# Redesigning an antibody interface against an acyl carrier protein

A cysteine, set among leucines and valines on a helix, marked the binding site studied here, and several glutamates lay along its border. The target was an acyl carrier protein from Eubacteriales, and the binder was an antibody Fv.

Target sequence: MSIREEILGLIGESSALSVPVTEKTDLYRDLHLDSLSFVCLLVEIESRYHVTIELPEMQGCRAAGQLAALVEAKRGEGSP

Starting design: VH: QVQLLESGAVLARPGTSVKISCKASGFKYTNYNLHWVKQRPGQGLEWIGGNPAFEGGIMYDPKFQGRVTITADTSTSTVFMELSSLRSEDTAVYYCARAGLVYFKYWGQGTLVTVSS VL: DIQMTQSPSSLSASVGDRVTITCKASQDVKLFLSWYQQKPEKAPKSLIYYTNRLSDGVPSRFSGSGSGTDYTLTISSLQPEDFATYYCLQTLFSPYTFGGGTKVEIK

Modelled complex:
């Protein structure tokens, strides 16, 4: 399973809705994540993948695939 | 190396204003992600204001509201704090701190502001 | 505003002792609690975030725990370099509020 597929699964687990998560799934409109749930998801990702996520990086990040791509890219850089 | 570098110590008179700076270097993103923390001599830490996670805009502790203005110059990766109507109790070290998601991950070295007549 | 009551305000301990510092919030801060170490004339340094996540480069003798309103920082075996003042911080509710600090002195 690719790291992107793992992250999409984690995003799905963070939603109260039992819906399939794809790369095009909108984190807010389709999954209804509120701000607190979103922060908790990001903290879990930081902890699991040993990466650091900055708030500016979330600007314009709506689709689950965009978040997955961000995390994948950070794994390639190592954690600052 | 990532770094937050604050401006030098300031000596000011009561009733005047001071503007101090915090320059971020080595970070990929240099936006308004900085907070200011006050520490009086021998005292604890006190949050002044900043950009809380996922809450829009800059927020201030109400006890500083109206006297503090936080601004930024993204072209120079620098955030400023201006404190007006200075009083003796404003004598303190002022730290800038860059937040991660839920904590202050990086800290500047502190700027001593001394208010005396 | 959330009141953060940190205790004790100071303590003396020997090298090798287990040290426990507590923070009590006036309301549930939902694990948005972090711990900082500050040595004299130095900036604070992050130790623990999100209750129990160890910041980069922090020795494993430091640990955090808690939930709701009650949070704890533990140093399992105190070292000479751990002489410092420790602060908790809640970051769920604006304004962010620090505990009053705990000064740890080595006997």
């Amino acid at each position: 399973m690719s790291i992107r597929e793992e992250i999409l699964g984690l995003i799905g687990e963070s939603s109260a809705l039992s819906v399939p998560v794809t790369e095009k799934t909108d984190l807010y409109r389709d999954l209804h994540l509120d701000s607190l749930s979103f922060v908790c998801l990001l903290v879990e990702i930081e902890s699991r993948y040993h990466v650091t996520i900055e708030l500016p990086e979330m600007q314009g990040c709506r689709a689950a695939g965009q978040l997955a791509a961000l995390v994948e890219a950070k794994r390639g850089e190592g954690s600052p | 190396q990532v770094q937050l570098l604050e401006s030098g110590a300031v000596l000011a008179r009561p009733g005047t204003s001071v503007k101090i700076s915090c320059k971020a270097s080595g970070f990929k993103y240099t936006n308004y992600n900085l907070h200011w923390v006050k520490q009086r001599p021998g005292q604890g830490l006190e949050w002044i204001g900043g950009n809380p996670a996922f809450e829009g805009g800059i927020m201030y502790d109400p006890k500083f509201q109206g006297r503090v203005t936080i601004t930024a110059d993204t072209s120079t990766s620098t955030v400023f704090m201006e404190l007006s109507s200075l009083r003796s109790e404003d004598t303190a070290v002022y730290y800038c701190a860059r937040a991660g998601l839920v904590y202050f991950k990086y800290w500047g070295q502190g700027t001593l502001v001394t208010v005396s007549s | 505003d959330i009141q953060m009551t940190q205790s004790p305000s100071s303590l003396s301990a020997s090298v090798g002792d287990r040290v426990t510092i507590t923070c009590k919030a006036s309301q549930d801060v939902k694990l948005f609690l972090s711990w900082y170490q500050q040595k004299p004339e130095k900036a604070p340094k992050s130790l623990i975030y999100y209750t129990n996540r160890l910041s980069d480069g922090v020795p494993s003798r430091f640990s955090g725990s808690g939930s709701g309103t009650d949070y704890t920082l533990t140093i399992s075996s105190l070292q000479p370099e751990d002489f410092a003042t420790y602060y908790c911080l809640q970051t769920l509710f604006s304004p962010y509020t620090f505990g009053g600090g705990t000064k740890v002195e080595i006997k």

All structures and outcomes below were computed, and no affinity was measured. Residues were numbered sequentially along the heavy chain (HC), light chain (LC) and target, rather than by an antibody convention. Each trial added substitutions to the baseline, the best design up to that point.

## Trial 1: LC arginine 53 to leucine, LC leucine 92 to isoleucine

LC Arg53, in CDR-L2, formed a salt bridge with target Glu44, while LC Leu92, in CDR-L3, grazed target Leu36. Predicted binding after these substitutions was about the same, and the baseline stood. LC Leu53 packed against target Ser47, perhaps offsetting the lost bridge, and LC Ile92 kept the marginal contact.

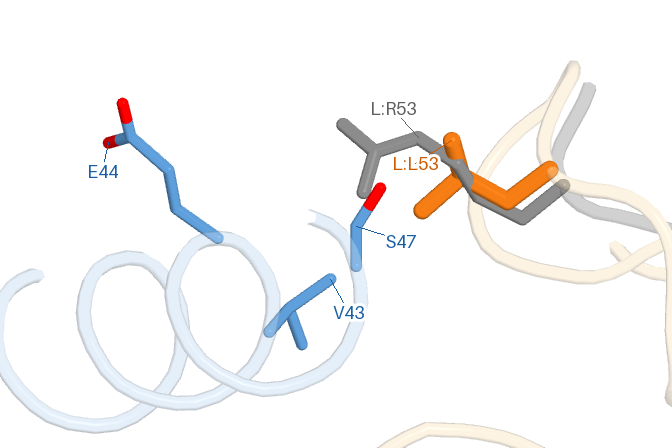
LC arginine 53 to leucine near target Val43, Glu44 and Ser47, with the old side chain gray, the new one orange and target residues blue. These views use one predicted model apiece and draw its polar contacts as dashes; the description keeps to bonds found in a majority of the models.

## Trial 2: HC threonine 30 to proline, HC glycine 100 to histidine

Neither HC Thr30, in CDR-H1, nor HC Gly100, in CDR-H3, touched the target consistently. The variant was expected to bind more tightly and became the baseline. HC His100 hydrogen-bonded to target Glu46 and packed against Glu46 and Glu54, while HC Leu101 lost its Glu46 contact. A polar ring plausibly suited this acidic border, although HC Pro30, still without contacts, may have helped by stiffening its loop.

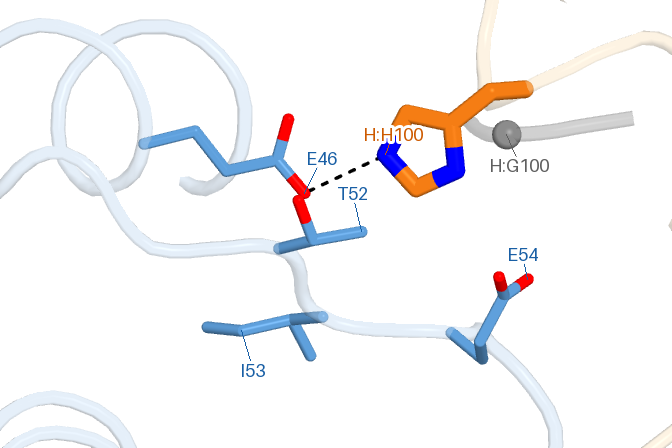
HC glycine 100 to histidine beside target Glu46, Thr52, Ile53 and Glu54.

## Trial 3: HC lysine 28 to asparagine, LC tyrosine 49 to leucine

HC Lys28, in CDR-H1, formed a salt bridge with target Glu57, and framework residue LC Tyr49 brushed target Val43 and Ser47. Relative to the baseline, the pair weakened the modelled association and was discarded. Neither replacement made a lasting contact, and the cost could not be assigned to either alone.

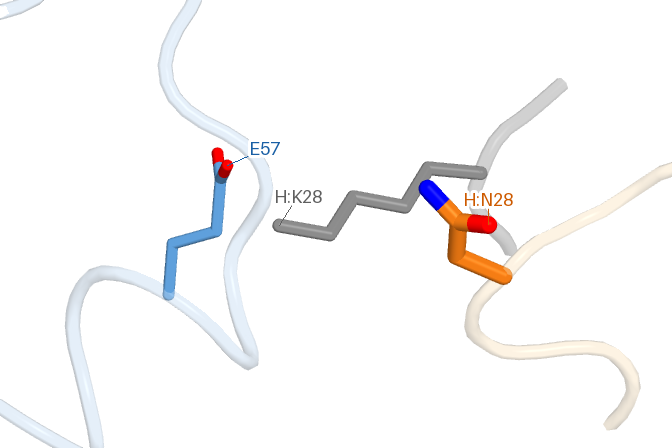
HC lysine 28 to asparagine near target Glu57.

## Trial 4: HC tyrosine 32 to tryptophan, LC phenylalanine 32 to tyrosine

HC Tyr32, in CDR-H1, rested on target Leu55 and Pro56; LC Phe32, in CDR-L1, lay against target Leu36 and Val39. With both substitutions in the binder, predicted affinity fell, so neither was kept. HC Trp32 lost its contacts, while LC Tyr32 retained both. The bulky indole may have fitted poorly, or the added hydroxyl may have been unwelcome on a nonpolar surface.

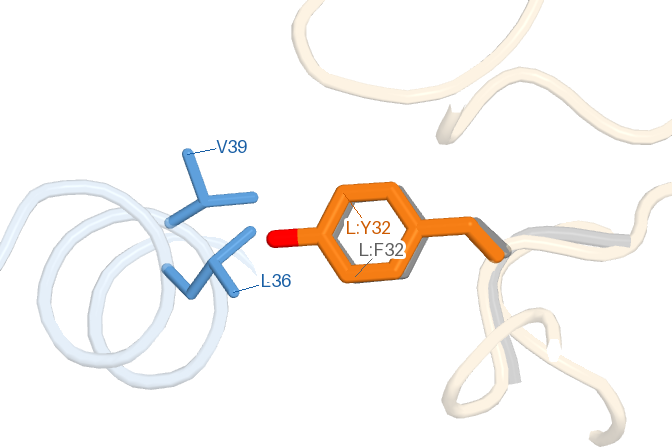
LC phenylalanine 32 to tyrosine beside target Leu36 and Val39.

## Trial 5: HC lysine 28 to serine, HC tyrosine 32 to histidine

HC Lys28 paired with target Glu57, and HC Tyr32 packed against target Leu55 and Pro56. Computed binding afterward was essentially unchanged, and the baseline remained. Neither new residue held a contact, so these interactions appeared dispensable. That shifted suspicion in trial 3 toward the LC substitution.

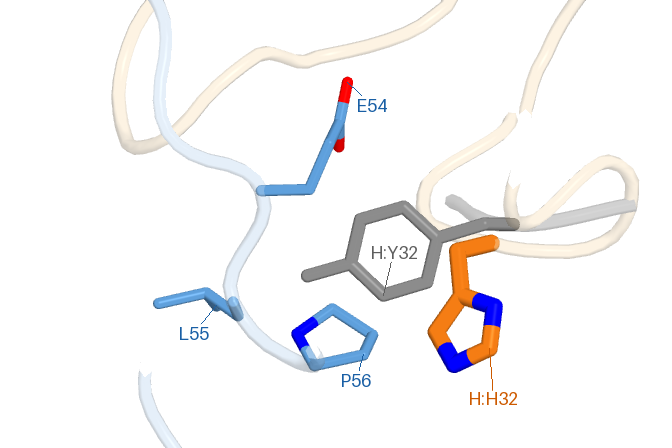
HC tyrosine 32 to histidine near target Glu54, Leu55 and Pro56.

## Trial 6: HC arginine 98 to tyrosine, HC histidine 100 to leucine

In CDR-H3, HC Arg98 formed a salt bridge with target Glu54, and HC His100 engaged target Glu46 and Glu54. The variant was predicted to bind less tightly and was set aside. HC Tyr98 still packed against and hydrogen-bonded to Glu54, but HC Leu100 reached only target Thr52. HC Leu101 lost target Leu55, and HC Lys28 approached the like-charged target Lys74. Offering the glutamates less charge and polarity probably contributed.

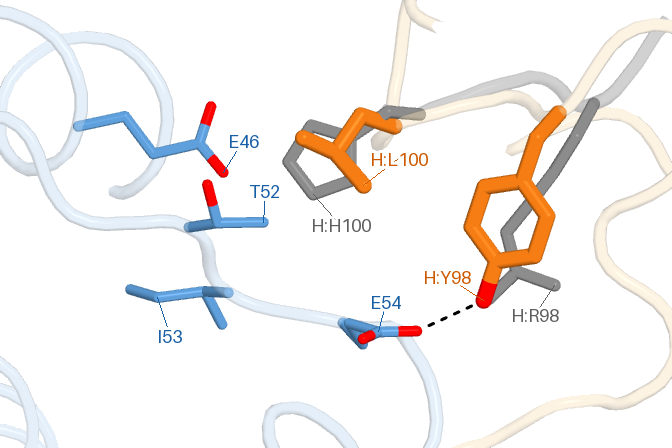
HC histidine 100 to leucine and HC arginine 98 to tyrosine near target Glu46, Thr52, Ile53 and Glu54.

## Trial 7: HC tyrosine 29 to lysine, LC phenylalanine 32 to methionine

HC Tyr29, in CDR-H1, spanned target Glu54, Pro56 and Glu57, while LC Phe32 covered target Leu36 and Val39. The substitutions weakened the predicted association and were dropped. HC Lys29 touched only Pro56, forming no salt bridge despite the nearby acids, and LC Met32 touched only Leu36. The flexible chains may have covered these surfaces less well than the rings.

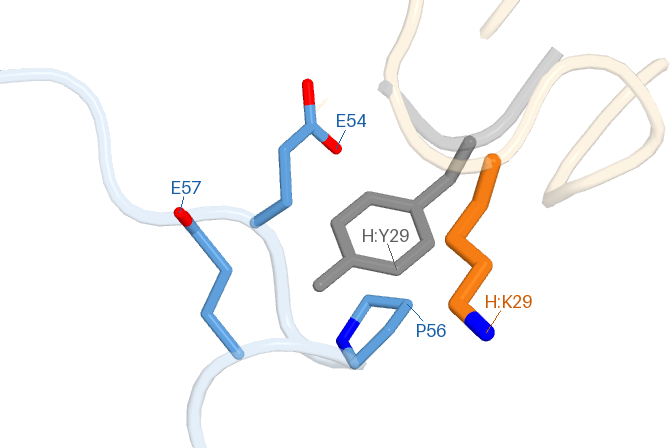
HC tyrosine 29 to lysine near target Glu54, Pro56 and Glu57.

## Trial 8: HC tyrosine 29 to aspartate, HC arginine 98 to leucine

Both original residues met target Glu54, HC Tyr29 by packing that extended to Pro56 and Glu57, and HC Arg98 by a salt bridge. With the pair introduced, modelled affinity dropped, and the baseline was retained. Both positions lost contact, and the bridge from HC Lys28 to Glu57 also disappeared. Adding a negative charge while removing a positive one likely disfavored this acidic stretch.

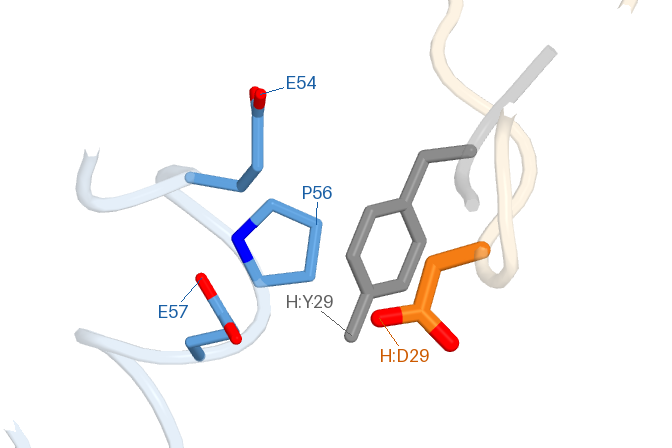
HC tyrosine 29 to aspartate near target Glu54, Pro56 and Glu57.

## Trial 9: HC phenylalanine 54 to methionine, HC leucine 101 to glutamine

HC Phe54, in CDR-H2, contacted target Val39 and Leu55; HC Leu101, in CDR-H3, contacted target Leu42, Val43 and Leu55. Predicted binding after the exchange was similar, leaving the baseline in place. HC Met54 lay against target Leu36 and Val39. HC Gln101 kept Leu42 and hydrogen-bonded to target Glu46 and the Ile53 backbone, possibly compensating for lost hydrophobic packing.

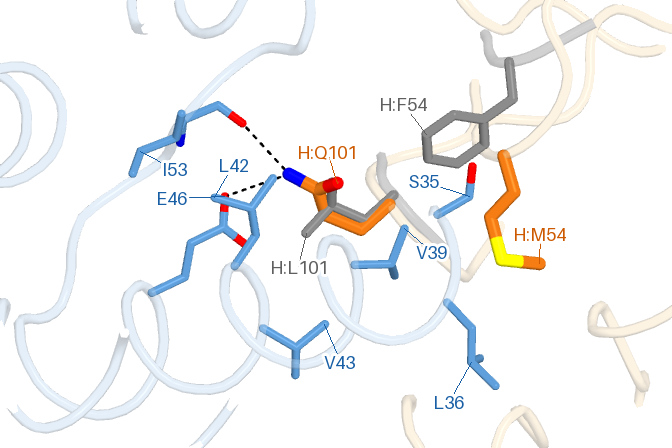
HC leucine 101 to glutamine and HC phenylalanine 54 to methionine among target Ser35, Leu36, Val39, Leu42, Val43, Glu46 and Ile53.

## Trial 10: HC phenylalanine 54 to leucine, LC phenylalanine 32 to leucine

Both rings touched target Val39, with HC Phe54 also reaching target Leu55 and LC Phe32 reaching target Leu36. The double-leucine variant was expected to bind more tightly and became the baseline. HC Leu54 packed against target Ser35 and Val39, and LC Leu32 kept Leu36. HC Val102 gained Val39, while LC Lys30 and Leu92 gained Leu36, suggesting that smaller side chains let their neighbors settle onto the helix.

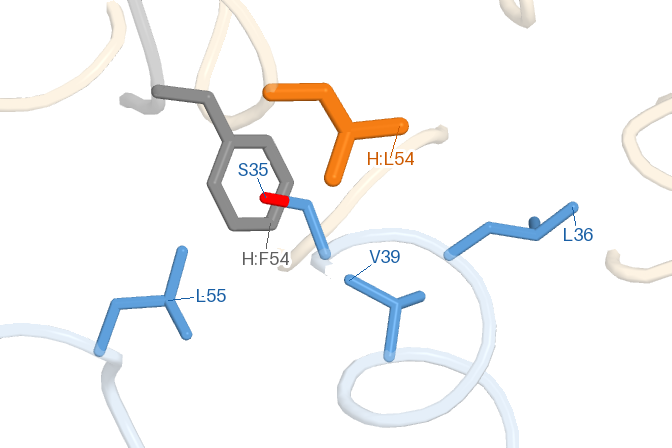
HC phenylalanine 54 to leucine near target Ser35, Leu36, Val39 and Leu55.

## Trial 11: HC leucine 101 to isoleucine, LC arginine 53 to aspartate

HC Leu101 sat against target Leu42, Val43 and Leu55. LC Arg53 paired with target Glu44 and hydrogen-bonded to Ser47. These substitutions weakened the computed association and were not kept. HC Ile101 shifted to target Val39 and Leu42, LC Asp53 only skimmed Val43, and LC Leu92 lost target Leu36. Repulsion from Glu44 or isoleucine's different branching could have been responsible.

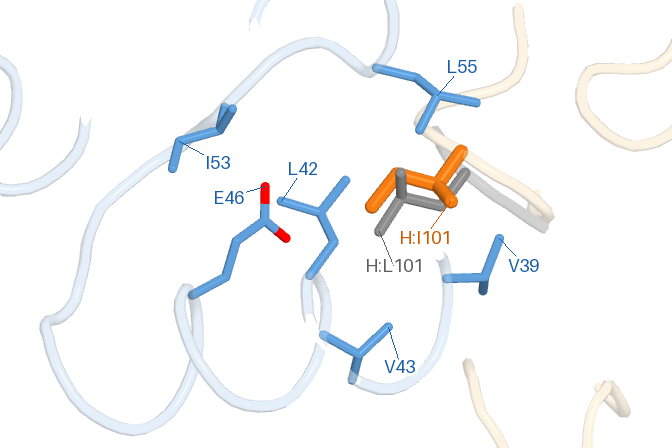
HC leucine 101 to isoleucine among target Val39, Leu42, Val43, Glu46, Ile53 and Leu55.

## Trial 12: HC leucine 54 to arginine, LC tyrosine 49 to alanine

HC Leu54 packed against target Ser35 and Val39, and LC Tyr49 lightly touched target Val43 and Ser47. With both replaced, predicted affinity fell sharply, and the baseline stood. HC Arg54 kept only Val39, LC Ala49 had no stable contact, and HC Val102 lost Val39, although LC Arg53 gained packing on Ser47. A charge probably suited the nonpolar patch badly, and the missing tyrosine may have supported neighboring loops.

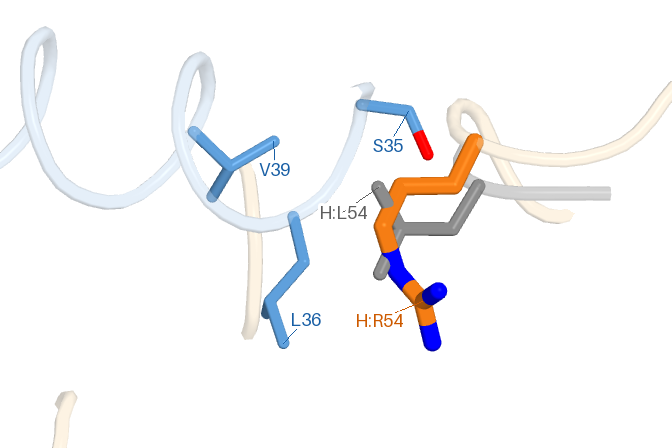
HC leucine 54 to arginine near target Ser35, Leu36 and Val39.

## Trial 13: HC tyrosine 32 to valine, HC histidine 100 to tyrosine

HC Tyr32 contacted target Leu55 and Pro56, while HC His100 hydrogen-bonded to target Glu46 and packed against it and Glu54. Modelled binding afterward was about equal, so the baseline remained. HC Val32 only grazed Glu54. HC Tyr100 packed against target Glu46, Thr52 and Ile53 and hydrogen-bonded to the Ile53 backbone. HC Asn33 and Tyr103 gained hydrogen bonds to Glu54 and Glu46, respectively; HC Leu101 gained target Val39, and LC Leu92 lost target Leu36. Another polar ring apparently served comparably at HC position 100.

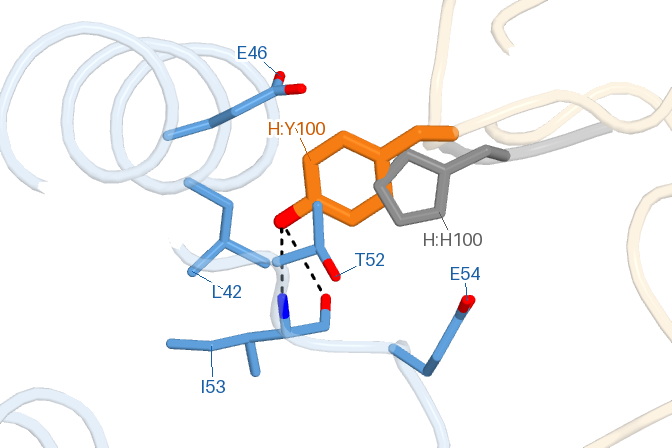
HC histidine 100 to tyrosine near target Leu42, Glu46, Thr52, Ile53 and Glu54.

## Trial 14: LC tyrosine 50 to arginine, LC arginine 53 to glycine

In CDR-L2, LC Tyr50 covered target Cys40 and Val43, and LC Arg53 engaged target Glu44 and Ser47. The variant was predicted to bind less tightly and was discarded. LC Arg50 kept both contacts and LC Tyr49 gained packing on Val43, but LC Gly53 lost touch. Charge on a nonpolar surface, or the absence of any side chain at LC position 53, may explain the decline.

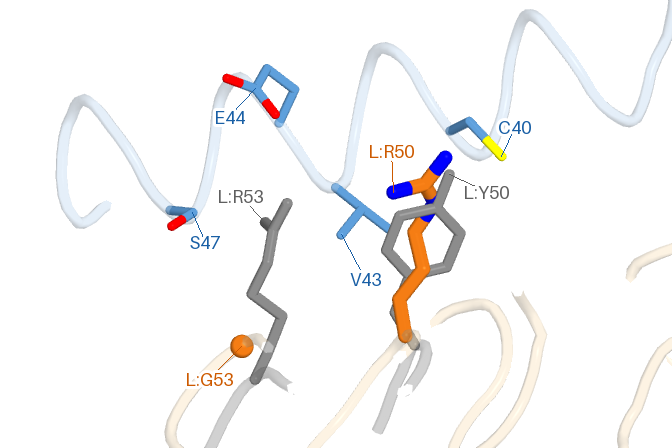
LC tyrosine 50 to arginine and LC arginine 53 to glycine near target Cys40, Val43, Glu44 and Ser47.

## Trial 15: HC alanine 53 to valine, LC leucine 32 to phenylalanine

HC Ala53, in CDR-H2, brushed target Leu55, and LC Leu32 contacted target Leu36. The pair strengthened the predicted association and became the baseline. HC Val53 grazed target Val39 and Leu55, while the restored LC Phe32 spanned Leu36, Val39 and Cys40. HC Val102 moved from Val39 to Val43, and LC Arg53 gained packing on target Ser47; HC Tyr32 lost Leu55, and LC Leu92 lost Leu36. Broader coverage of the helix may have helped, hinting that trial 10 owed more to HC Leu54 than to LC Leu32.

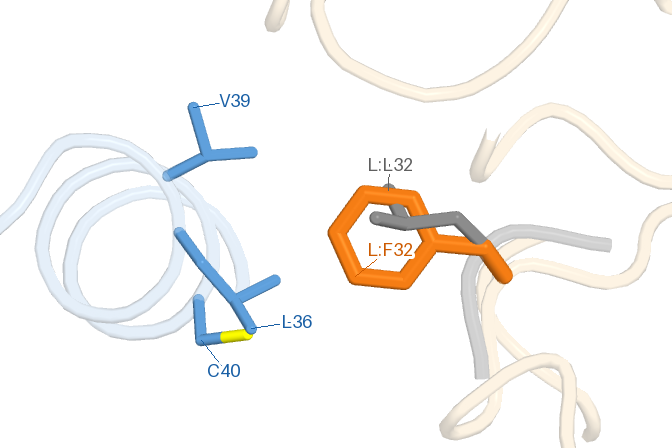
LC leucine 32 to phenylalanine beside target Leu36, Val39 and Cys40.

## Trial 16: HC tyrosine 32 to valine, HC glycine 57 to lysine

HC Tyr32 touched target Pro56, whereas HC Gly57, in CDR-H2, had no regular contact. With both substitutions, computed affinity roughly held, and the baseline was unchanged. Neither replacement engaged the target, although HC Val53 now packed against target Val39. Both positions appeared peripheral.

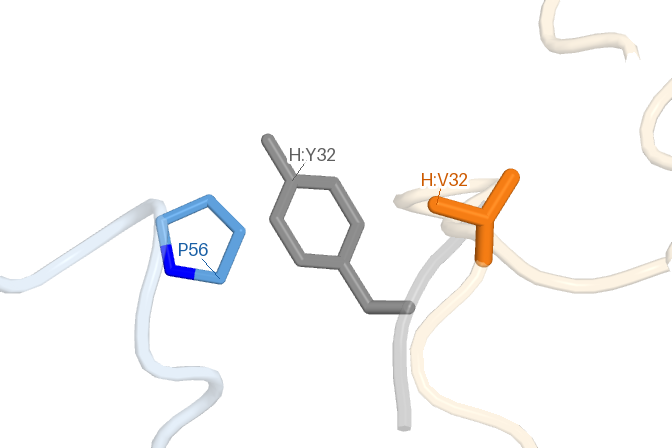
HC tyrosine 32 to valine near target Pro56.

## The final design

The best design came from trial 15. It carried Pro30, Val53, Leu54 and His100 in the HC, with the LC back at its starting sequence. It was predicted to bind far better than the starting design, with a confidently modelled interface.

Final design: VH: QVQLLESGAVLARPGTSVKISCKASGFKYPNYNLHWVKQRPGQGLEWIGGNPVLEGGIMYDPKFQGRVTITADTSTSTVFMELSSLRSEDTAVYYCARAHLVYFKYWGQGTLVTVSS VL: DIQMTQSPSSLSASVGDRVTITCKASQDVKLFLSWYQQKPEKAPKSLIYYTNRLSDGVPSRFSGSGSGTDYTLTISSLQPEDFATYYCLQTLFSPYTFGGGTKVEIK

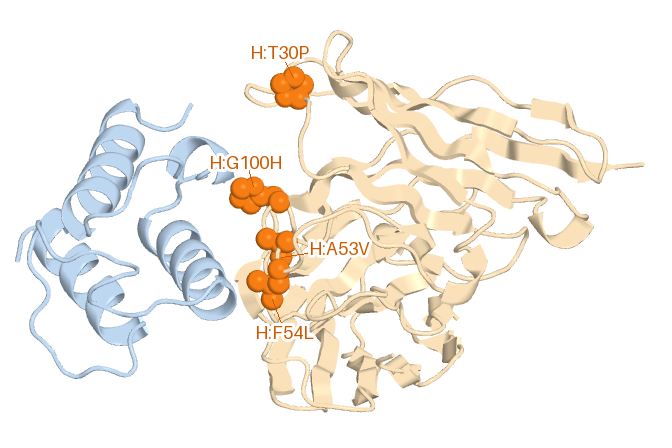
The final complex, with the target pale blue, the binder pale orange and side chains that differ from the start as orange spheres.

## What this target wants from a binder

Because substitutions came in pairs, preferences at single positions remained inferences. The predictions favored uncharged, largely hydrophobic cover for target Leu36, Val39, Cys40, Leu42, Val43 and Leu55. This came from aliphatic HC Leu54, Leu101 and Val102 and aromatic LC Phe32 and Tyr50, although a variant with hydrogen-bonding HC Gln101 was tolerated.

Along the acidic border, they favored a polar ring at HC position 100 for target Glu46, HC Arg98 for Glu54, and HC Tyr29 across Glu54, Pro56 and Glu57. LC position 53, facing target Glu44 and Ser47, accepted arginine or leucine. The contacts of HC Lys28 and Tyr32 appeared expendable.

The predictions argued against aspartate facing the glutamates, arginine on the hydrophobic patch, tryptophan at HC position 32 together with tyrosine at LC position 32, and shrinking LC Tyr49, slight though its contacts were.